User: A leucine on the surface of Legionella integrase sits amid the site that a 74-residue minibinder is modelled to cover. How does the binder meet it?

Target sequence: MPKALIAVLWKQLSDIYESRFTREHGESDASGVWYQALNDLSRDDLRHGLYALYRDIRFETWPPNCTQFRHLCLKRTGEGIPTVHEAFREVQAHLLSPKRTRWSHRVVKHALARTGVVFMDKAAVHQSFAVFKSVYEALCQQLAEGVLLAEVPEEALLPVRTRSKPIPNLQSLLRRA

Starting binder: MPLSVDEMMERGRQRYREMVASGEVSEAEMRAEAEDPDVSEEELEARIPVLALLQTGEITISQAHDLLDAYLAQ

This is the structural model for those sequences.
């Protein structure tokens, strides 16, 4: 995450809370504590945190600290719903070793099925994360609106490697490339 | 020059050690993510550095499978 996004966030929090934020936290993230707390988050994560902030009664009058804001960025509606980062790690582990996967929530497997196992297999991780995150956040929003998720066919979740056994000649070609 | 299978595995072990040292993951978390009741302890220990390479974004899922297959075939 670029440091410049912390400055944007700072201005937005200052506009919302005025002196209640600036008196406690100053005019900038001079100590770098907010950057340290948020540096692994995406622009979309920060946007989600601001969205969630407006809907949380705890912060109606008083601003969150950096840890509370991080939790808002990662929290999705509904109990037991993993963060997008937790969900993505579950998907990565599943795609490497699919047997006896225990999904932490059904929304994770829906996000994988919609993102697509073929895409996940080949894409660079930063690209697959960006697409997965977009899908995951949309599904979590649908859950918050009361949309019921249909059952996902197990076929849609099978890793590419387990759908067909590797051909020895293919692996030999990869070694020579 | 592409890295050898053994060089990639050592890079994965280095990434794993860095991730544990930074607190990004615990050893218990990585081991739990790598576990599969049908794999040997040898394969489990190989899966951990491959997962580290995957989680740091250095390889794709397809490459992770290829790396594991090549390493375990030696």
């Amino acid at each position: 995450m670029p440091k410049a996004l912390i400055a944007v966030l700072w201005k937005q929090l200052s506009d919302i809370y005025e002196s209640r934020f600036t008196r406690e936290h100053g005019e900038s993230d001079a100590s770098g504590v907010w950057y340290q707390a948020l540096n692994d988050l995406s622009r979309d994560d920060l946007r989600h945190g601001l969205y969630a902030l407006y809907r949380d009664i705890r912060f109606e009058t008083w601003p969150p600290n950096c840890t509370q804001f991080r939790h808002l960025c990662l929290k999705r509606t509904g109990e037991g719903i993993p963060t997008v980062h937790e969900a993505f790690r579950e998907v990565q582990a599943h795609l490497l070793s699919p047997k006896r996967t225990r999904w932490s929530h059904r929304v994770v497997k829906h996000a994988l099925a919609r993102t697509g196992v073929v895409f996940m297999d080949k894409a660079a991780v930063h690209q697959s994360f960006a697409v997965f995150k977009s899908v995951y956040e949309a599904l979590c929003q649908q859950l918050a609106e009361g949309v019921l998720l249909a059952e996902v066919p197990e076929e849609a979740l099978l890793p590419v490697r387990t759908r067909s056994k590797p051909i020895p000649n293919l692996q030999s070609l990869l070694r020579r490339a | 020059m592409p890295l050898s299978v053994d060089e990639m595995m050592e890079r994965g072990r280095q990434r794993y050690r860095e991730m544990v040292a930074s607190g990004e993951v615990s050893e218990a978390e990585m081991r739990a993510e790598a576990e599969d009741p049908d794999v040997s302890e040898e394969e489990l220990e190989a899966r951990i550095p491959v997962l580290a390479l995957l989680q740091t974004g250095e390889i794709t899922i397809s490459q992770a499978h290829d790396l594991l297959d090549a390493y375990l075939a030696q």

Advisor: That leucine is target L96, and binder L51 and H65 rest against it. Around it, binder E33, D38 and D66 form salt bridges with target R89, K99 and R161, respectively. Every structure and change in binding described here is computed rather than measured.

User: As a first step, would L to S at position 68 likely compromise the binder's hold?

Advisor: Yes, it is predicted to compromise it severely. Binder L68, in helix 4, only grazes target L96, and the serine variant has no reliable pose. So slight a contact explains little; the leucine may support the binder's own fold.

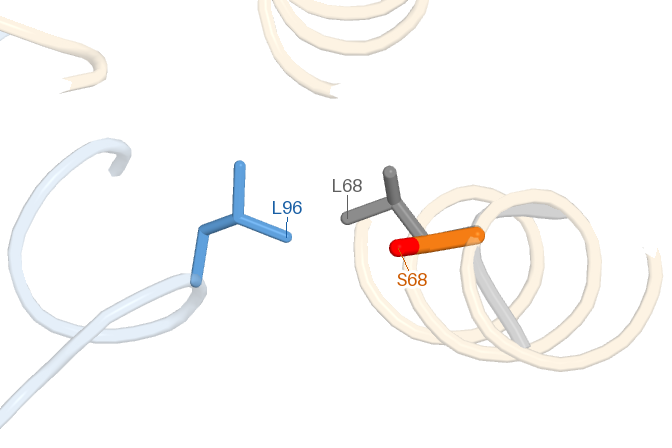
L to S at position 68 near target L96, with the old side chain gray, the new orange and target residues blue. These views use one predicted model apiece and draw its polar contacts as dashes; the description keeps to bonds found in a majority of the models.

User: Would the variant with S to A at position 62 outcompete the running best, still the starting design?

Advisor: Plausibly not; they look evenly matched in the prediction, so serine stays. Both residues lie against target D121 from helix 4 and share a backbone-to-backbone hydrogen bond with it, which needs no hydroxyl.

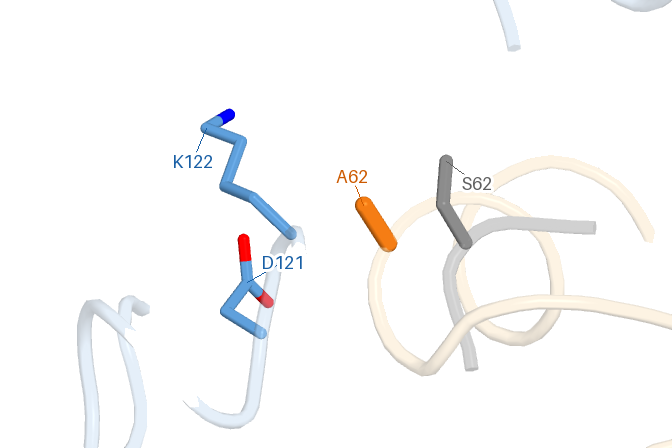
S to A at position 62, with target D121 and K122.

User: Would S to E at position 62 hurt how this binder sticks?

Advisor: Yes, it's predicted to hurt. Glutamate keeps the backbone bond and adds a salt bridge to target K122, but brings negative charge close to target D121. Repulsion or added bulk may outweigh the bridge.

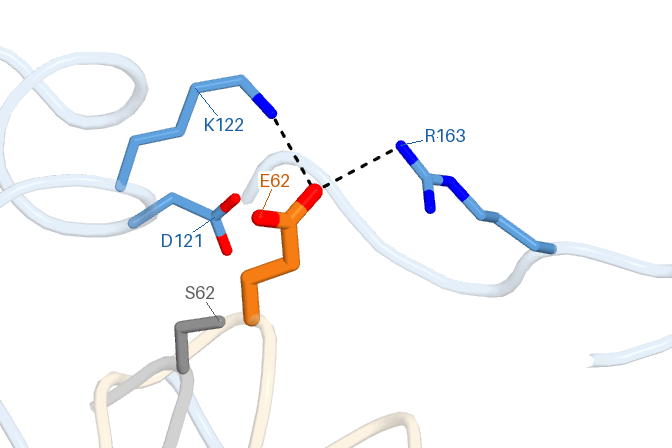
S to E at position 62, with target D121, K122 and R163.

User: With E to I at position 24 and G to E at position 57, is binding tightened or loosened?

Advisor: Greatly loosened, by the look of the prediction. Binder loop residues E24 and G57 brush target R89 and V125, respectively, and the variant cannot be placed with confidence. Losing glycine might strain a turn, but neither mutation is tested alone.

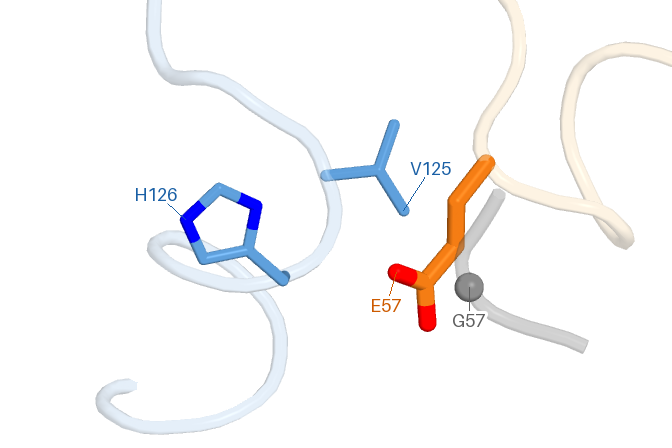
G to E at position 57, with target V125 and H126.

User: Does S to M at position 62 reduce the binder's affinity?

Advisor: Yes, computed affinity falls sharply. Methionine retains serine's contacts with target D121 and also leans on K122, so no lost contact explains it. With alanine tolerated and glutamate disfavored, size is a plausible cause.

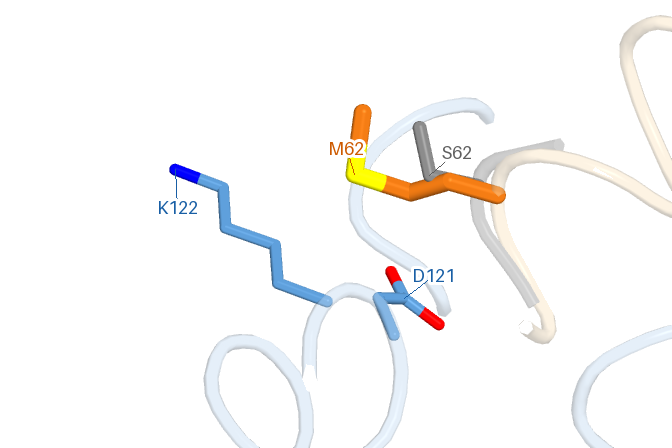
S to M at position 62, with target D121 and K122.

User: Is this binder improved by I to Y at position 61?

Advisor: It appears not; predicted binding is far worse. Binder I61, in helix 4, nestles against target L95 and D121, whereas tyrosine yields no trustworthy pose. Its ring may not fit there.

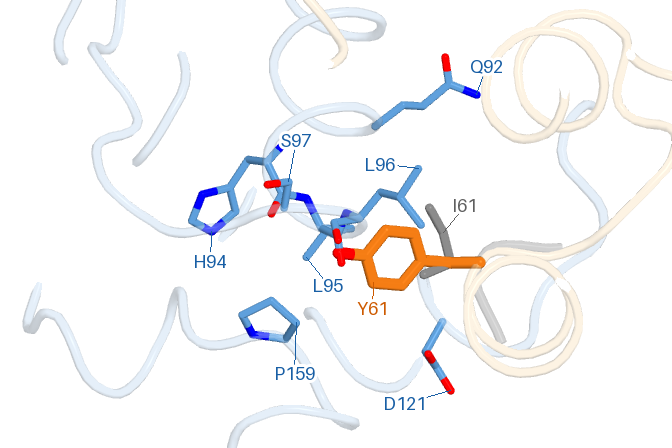
I to Y at position 61, laid onto the earlier pose, near target L95, L96 and D121.

User: Would E to K at position 35 with R to H at position 47 likely compromise the hold?

Advisor: Yes, the modelled hold weakens. Binder E35 skims target S97, while lysine finds no lasting partner. Binder R47, in helix 3, hydrogen-bonds to target S97 and the L96 backbone; the shorter histidine instead meets target I167 and P168. The pose shifts, bringing binder V25 and E33 to target L173 and S172 and breaking binder D38's bridge to K99. Either mutation could be responsible.

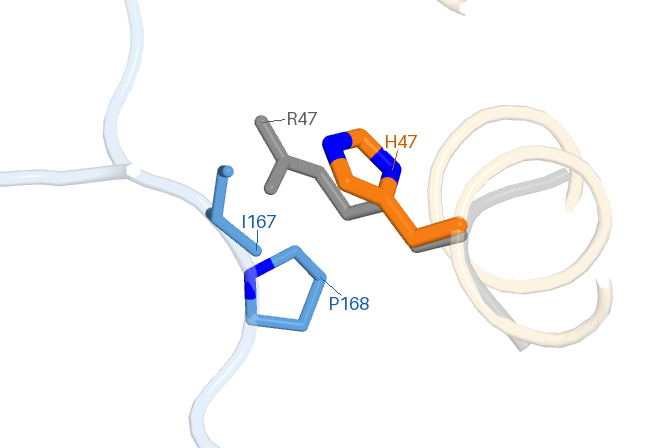
R to H at position 47, the old binder laid onto the new pose, with target I167 and P168.

User: Would the variant with I to F at position 61 outcompete the running best?

Advisor: No, it is expected to lose heavily. Isoleucine's fit against target L95 and D121 again gives way to an uncertain pose. Phenylalanine lacks tyrosine's hydroxyl, suggesting that the ring itself is the trouble.

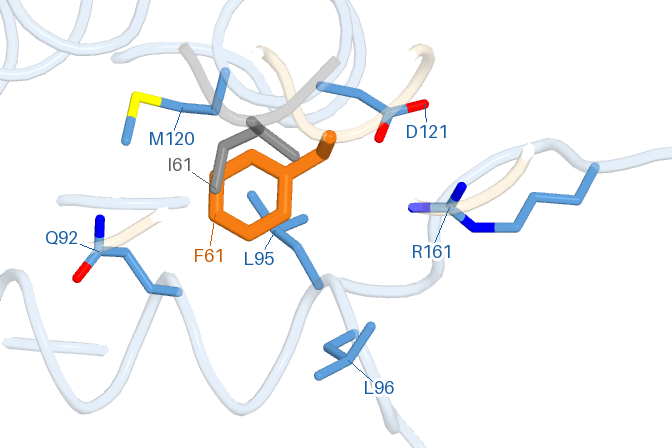
I to F at position 61, near target L95, M120 and D121.

User: Would I to N at position 61 with H to L at position 65 hurt binding?

Advisor: Yes, it's predicted to hurt badly, and no dependable pose emerges. Asparagine puts a polar group where isoleucine meets target L95, and leucine cannot reproduce binder H65's hydrogen bond to the L95 backbone. Their effects cannot be separated here.

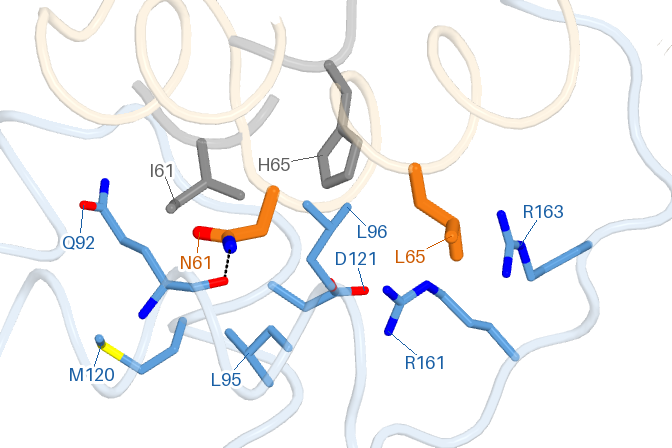
I to N at position 61 and H to L at position 65, near target L95, L96 and D121.

User: With Q to D at position 55 and A to V at position 64, is binding tightened or loosened?

Advisor: Much loosened, as modelled. Binder Q55, in helix 3, lightly touches target R89 and Q92; aspartate holds neither. Valine presses on target L96, which alanine scarcely reaches, but the pose moves, costing binder R47 its bond to the L96 backbone and binder L54 its contacts with target Q92. Valine may act as a wedge, though aspartate could also contribute.

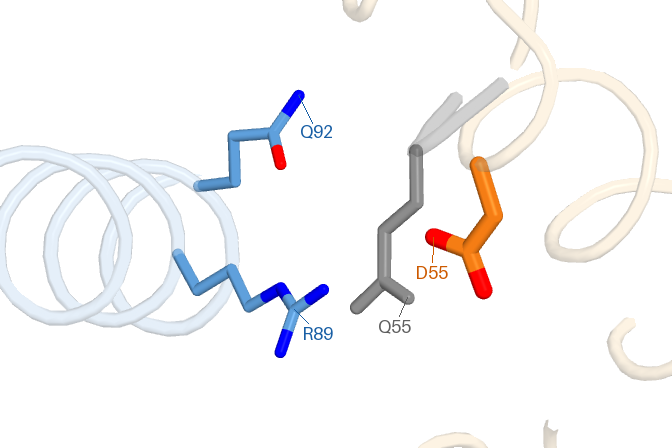
Q to D at position 55, with target R89 and Q92.

User: Does H to F at position 65 reduce affinity?

Advisor: Yes, predicted affinity drops steeply. Phenylalanine still covers target L96 and R161 and adds T162, while binder E33 reaches target A93. However, histidine's hydrogen bond to the target L95 backbone disappears, and extra packing apparently cannot replace it.

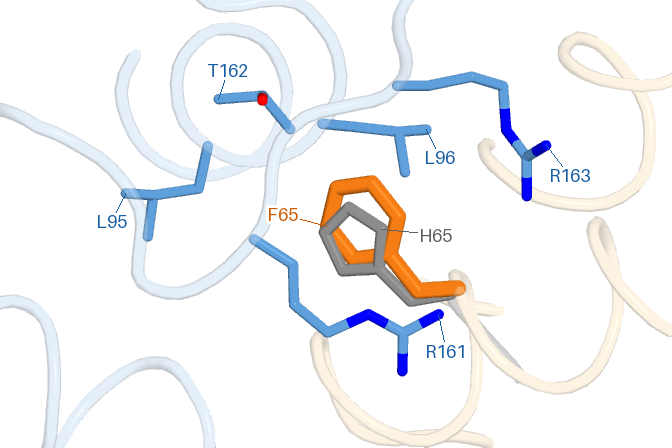
H to F at position 65, the old binder laid onto the new pose, near target L95, L96 and R161.

User: Is the binder improved by E to R at position 35 with D to E at position 36?

Advisor: It appears so; predicted binding improves, making this the running best. In this binder loop, residue 35 trades a faint touch on target S97 for one on R100. Binder D36 only skirts target S97 and K99, whereas the longer glutamate settles against both and hydrogen-bonds to the K99 backbone. The pose shifts, and binder R47 loses its bond to the L96 backbone. Added reach may help, but the credit belongs to the pair.

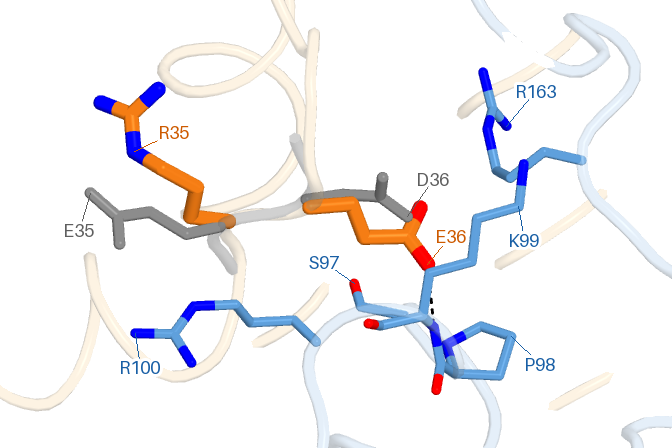
E to R at position 35 and D to E at position 36, the old binder laid onto the new pose, near target S97, K99 and R100.

User: Would R to Y at position 47 likely compromise this new hold?

Advisor: Yes, a weaker hold is predicted. Arginine hydrogen-bonds to target S97, despite sitting near the like-charged target R163. Tyrosine lies against target K165 and P168 in a different pose. As with histidine, a ring seems unable to supply arginine's long polar reach.

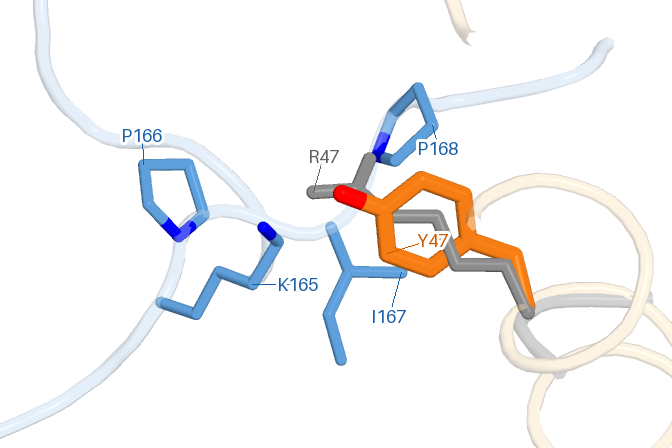
R to Y at position 47, the old binder laid onto the new pose, near target K165 and P168.

User: Would the variant with S to N at position 62 outcompete the running best?

Advisor: No, it is expected to lose. Serine now also hydrogen-bonds to target K122; asparagine keeps only the D121 contacts. The pose shifts, removing binder E43's salt bridge to target R163 along with binder R47's unfavorable approach to it. Again, a larger side chain seems unwelcome.

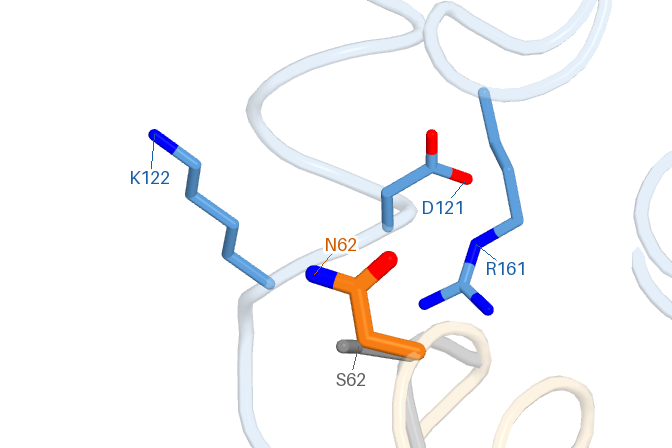
S to N at position 62, the old binder laid onto the new pose, near target D121 and K122.

User: Would P to E at position 37 hurt how the binder sticks?

Advisor: No, it's predicted to help, actually, and this becomes the running best. Proline rests on target K99, while glutamate lies along target R100 and forms a salt bridge, plausibly suiting this basic loop. Binder E36 also gains target P98, and binder R47 recovers its bond to the L96 backbone.

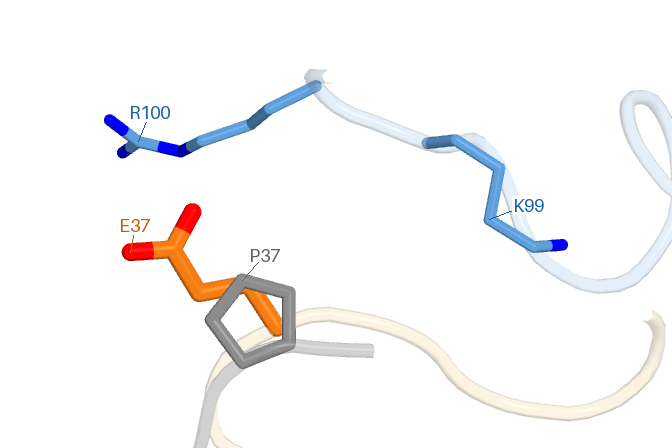
P to E at position 37, with target K99 and R100.

User: With V to Y at position 25 and R to W at position 35, is binding tightened or loosened?

Advisor: Markedly loosened, the prediction suggests. Binder V25, in a loop, hardly reaches target R89, whereas tyrosine lies against it and adds a hydrogen bond. Tryptophan keeps arginine's backbone bond to target K99, and binder L68 gains target R163. Yet binder E33 loses its packing against target R89 and A93, and binder E36 leaves P98. Tyrosine may crowd E33, but this step isolates neither mutation.

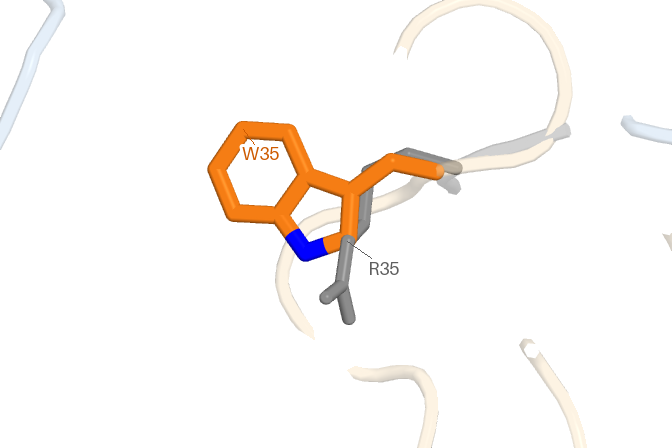
R to W at position 35, the old binder laid onto the new pose.

User: Does L to R at position 72 reduce affinity?

Advisor: Yes, computed affinity decreases greatly. Neither residue at this helix 4 position steadily touches the target, so the cause is probably indirect. The pose shifts: binder L68 gains target L96, but binder A34 loses its backbone bond to target S97, binder E36 leaves P98, and binder R47 releases the L96 backbone.

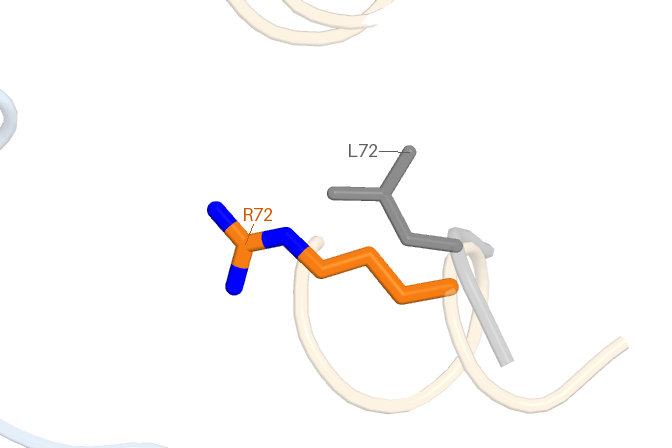
L to R at position 72, the old binder laid onto the new pose.

User: Which design is best overall, and what does this target want?

Advisor: The best carries E to R at position 35, D to E at position 36 and P to E at position 37. It is predicted to bind far better than the start, with a confidently modelled interface.

Final binder: MPLSVDEMMERGRQRYREMVASGEVSEAEMRAEAREEDVSEEELEARIPVLALLQTGEITISQAHDLLDAYLAQ

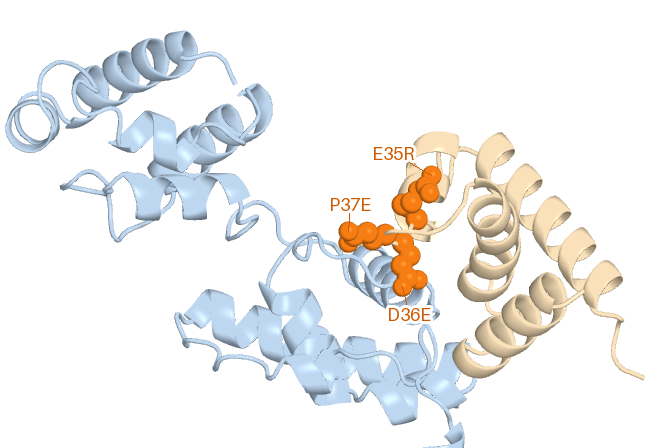
The final complex, target pale blue and binder pale orange, with side chains that differ from the start as orange spheres.

The predictions favor an aliphatic center, with binder V50 and L51 on target L96, L54 on target Q92, and I61 against target L95, M120 and D121. Beside it, they favor hydrogen-bonding side chains: binder R47 for target S97 and the L96 backbone, H65 for the target L95 backbone, and Q55 for target R89. Binder position 62 does best small, as serine or alanine, where its backbone meets target D121.

At the rim, they favor acids facing arginines: binder E33 for target R89, E37 for target R100, and D66 and D69 for target R161, with the binder's R35 and E36 following the target loop from S97 to K99. They disfavor rings at binder positions 47 and 61, larger residues at 62, phenylalanine at 65, and polar replacements for L68 and L72, even though those leucines make little or no contact with the target.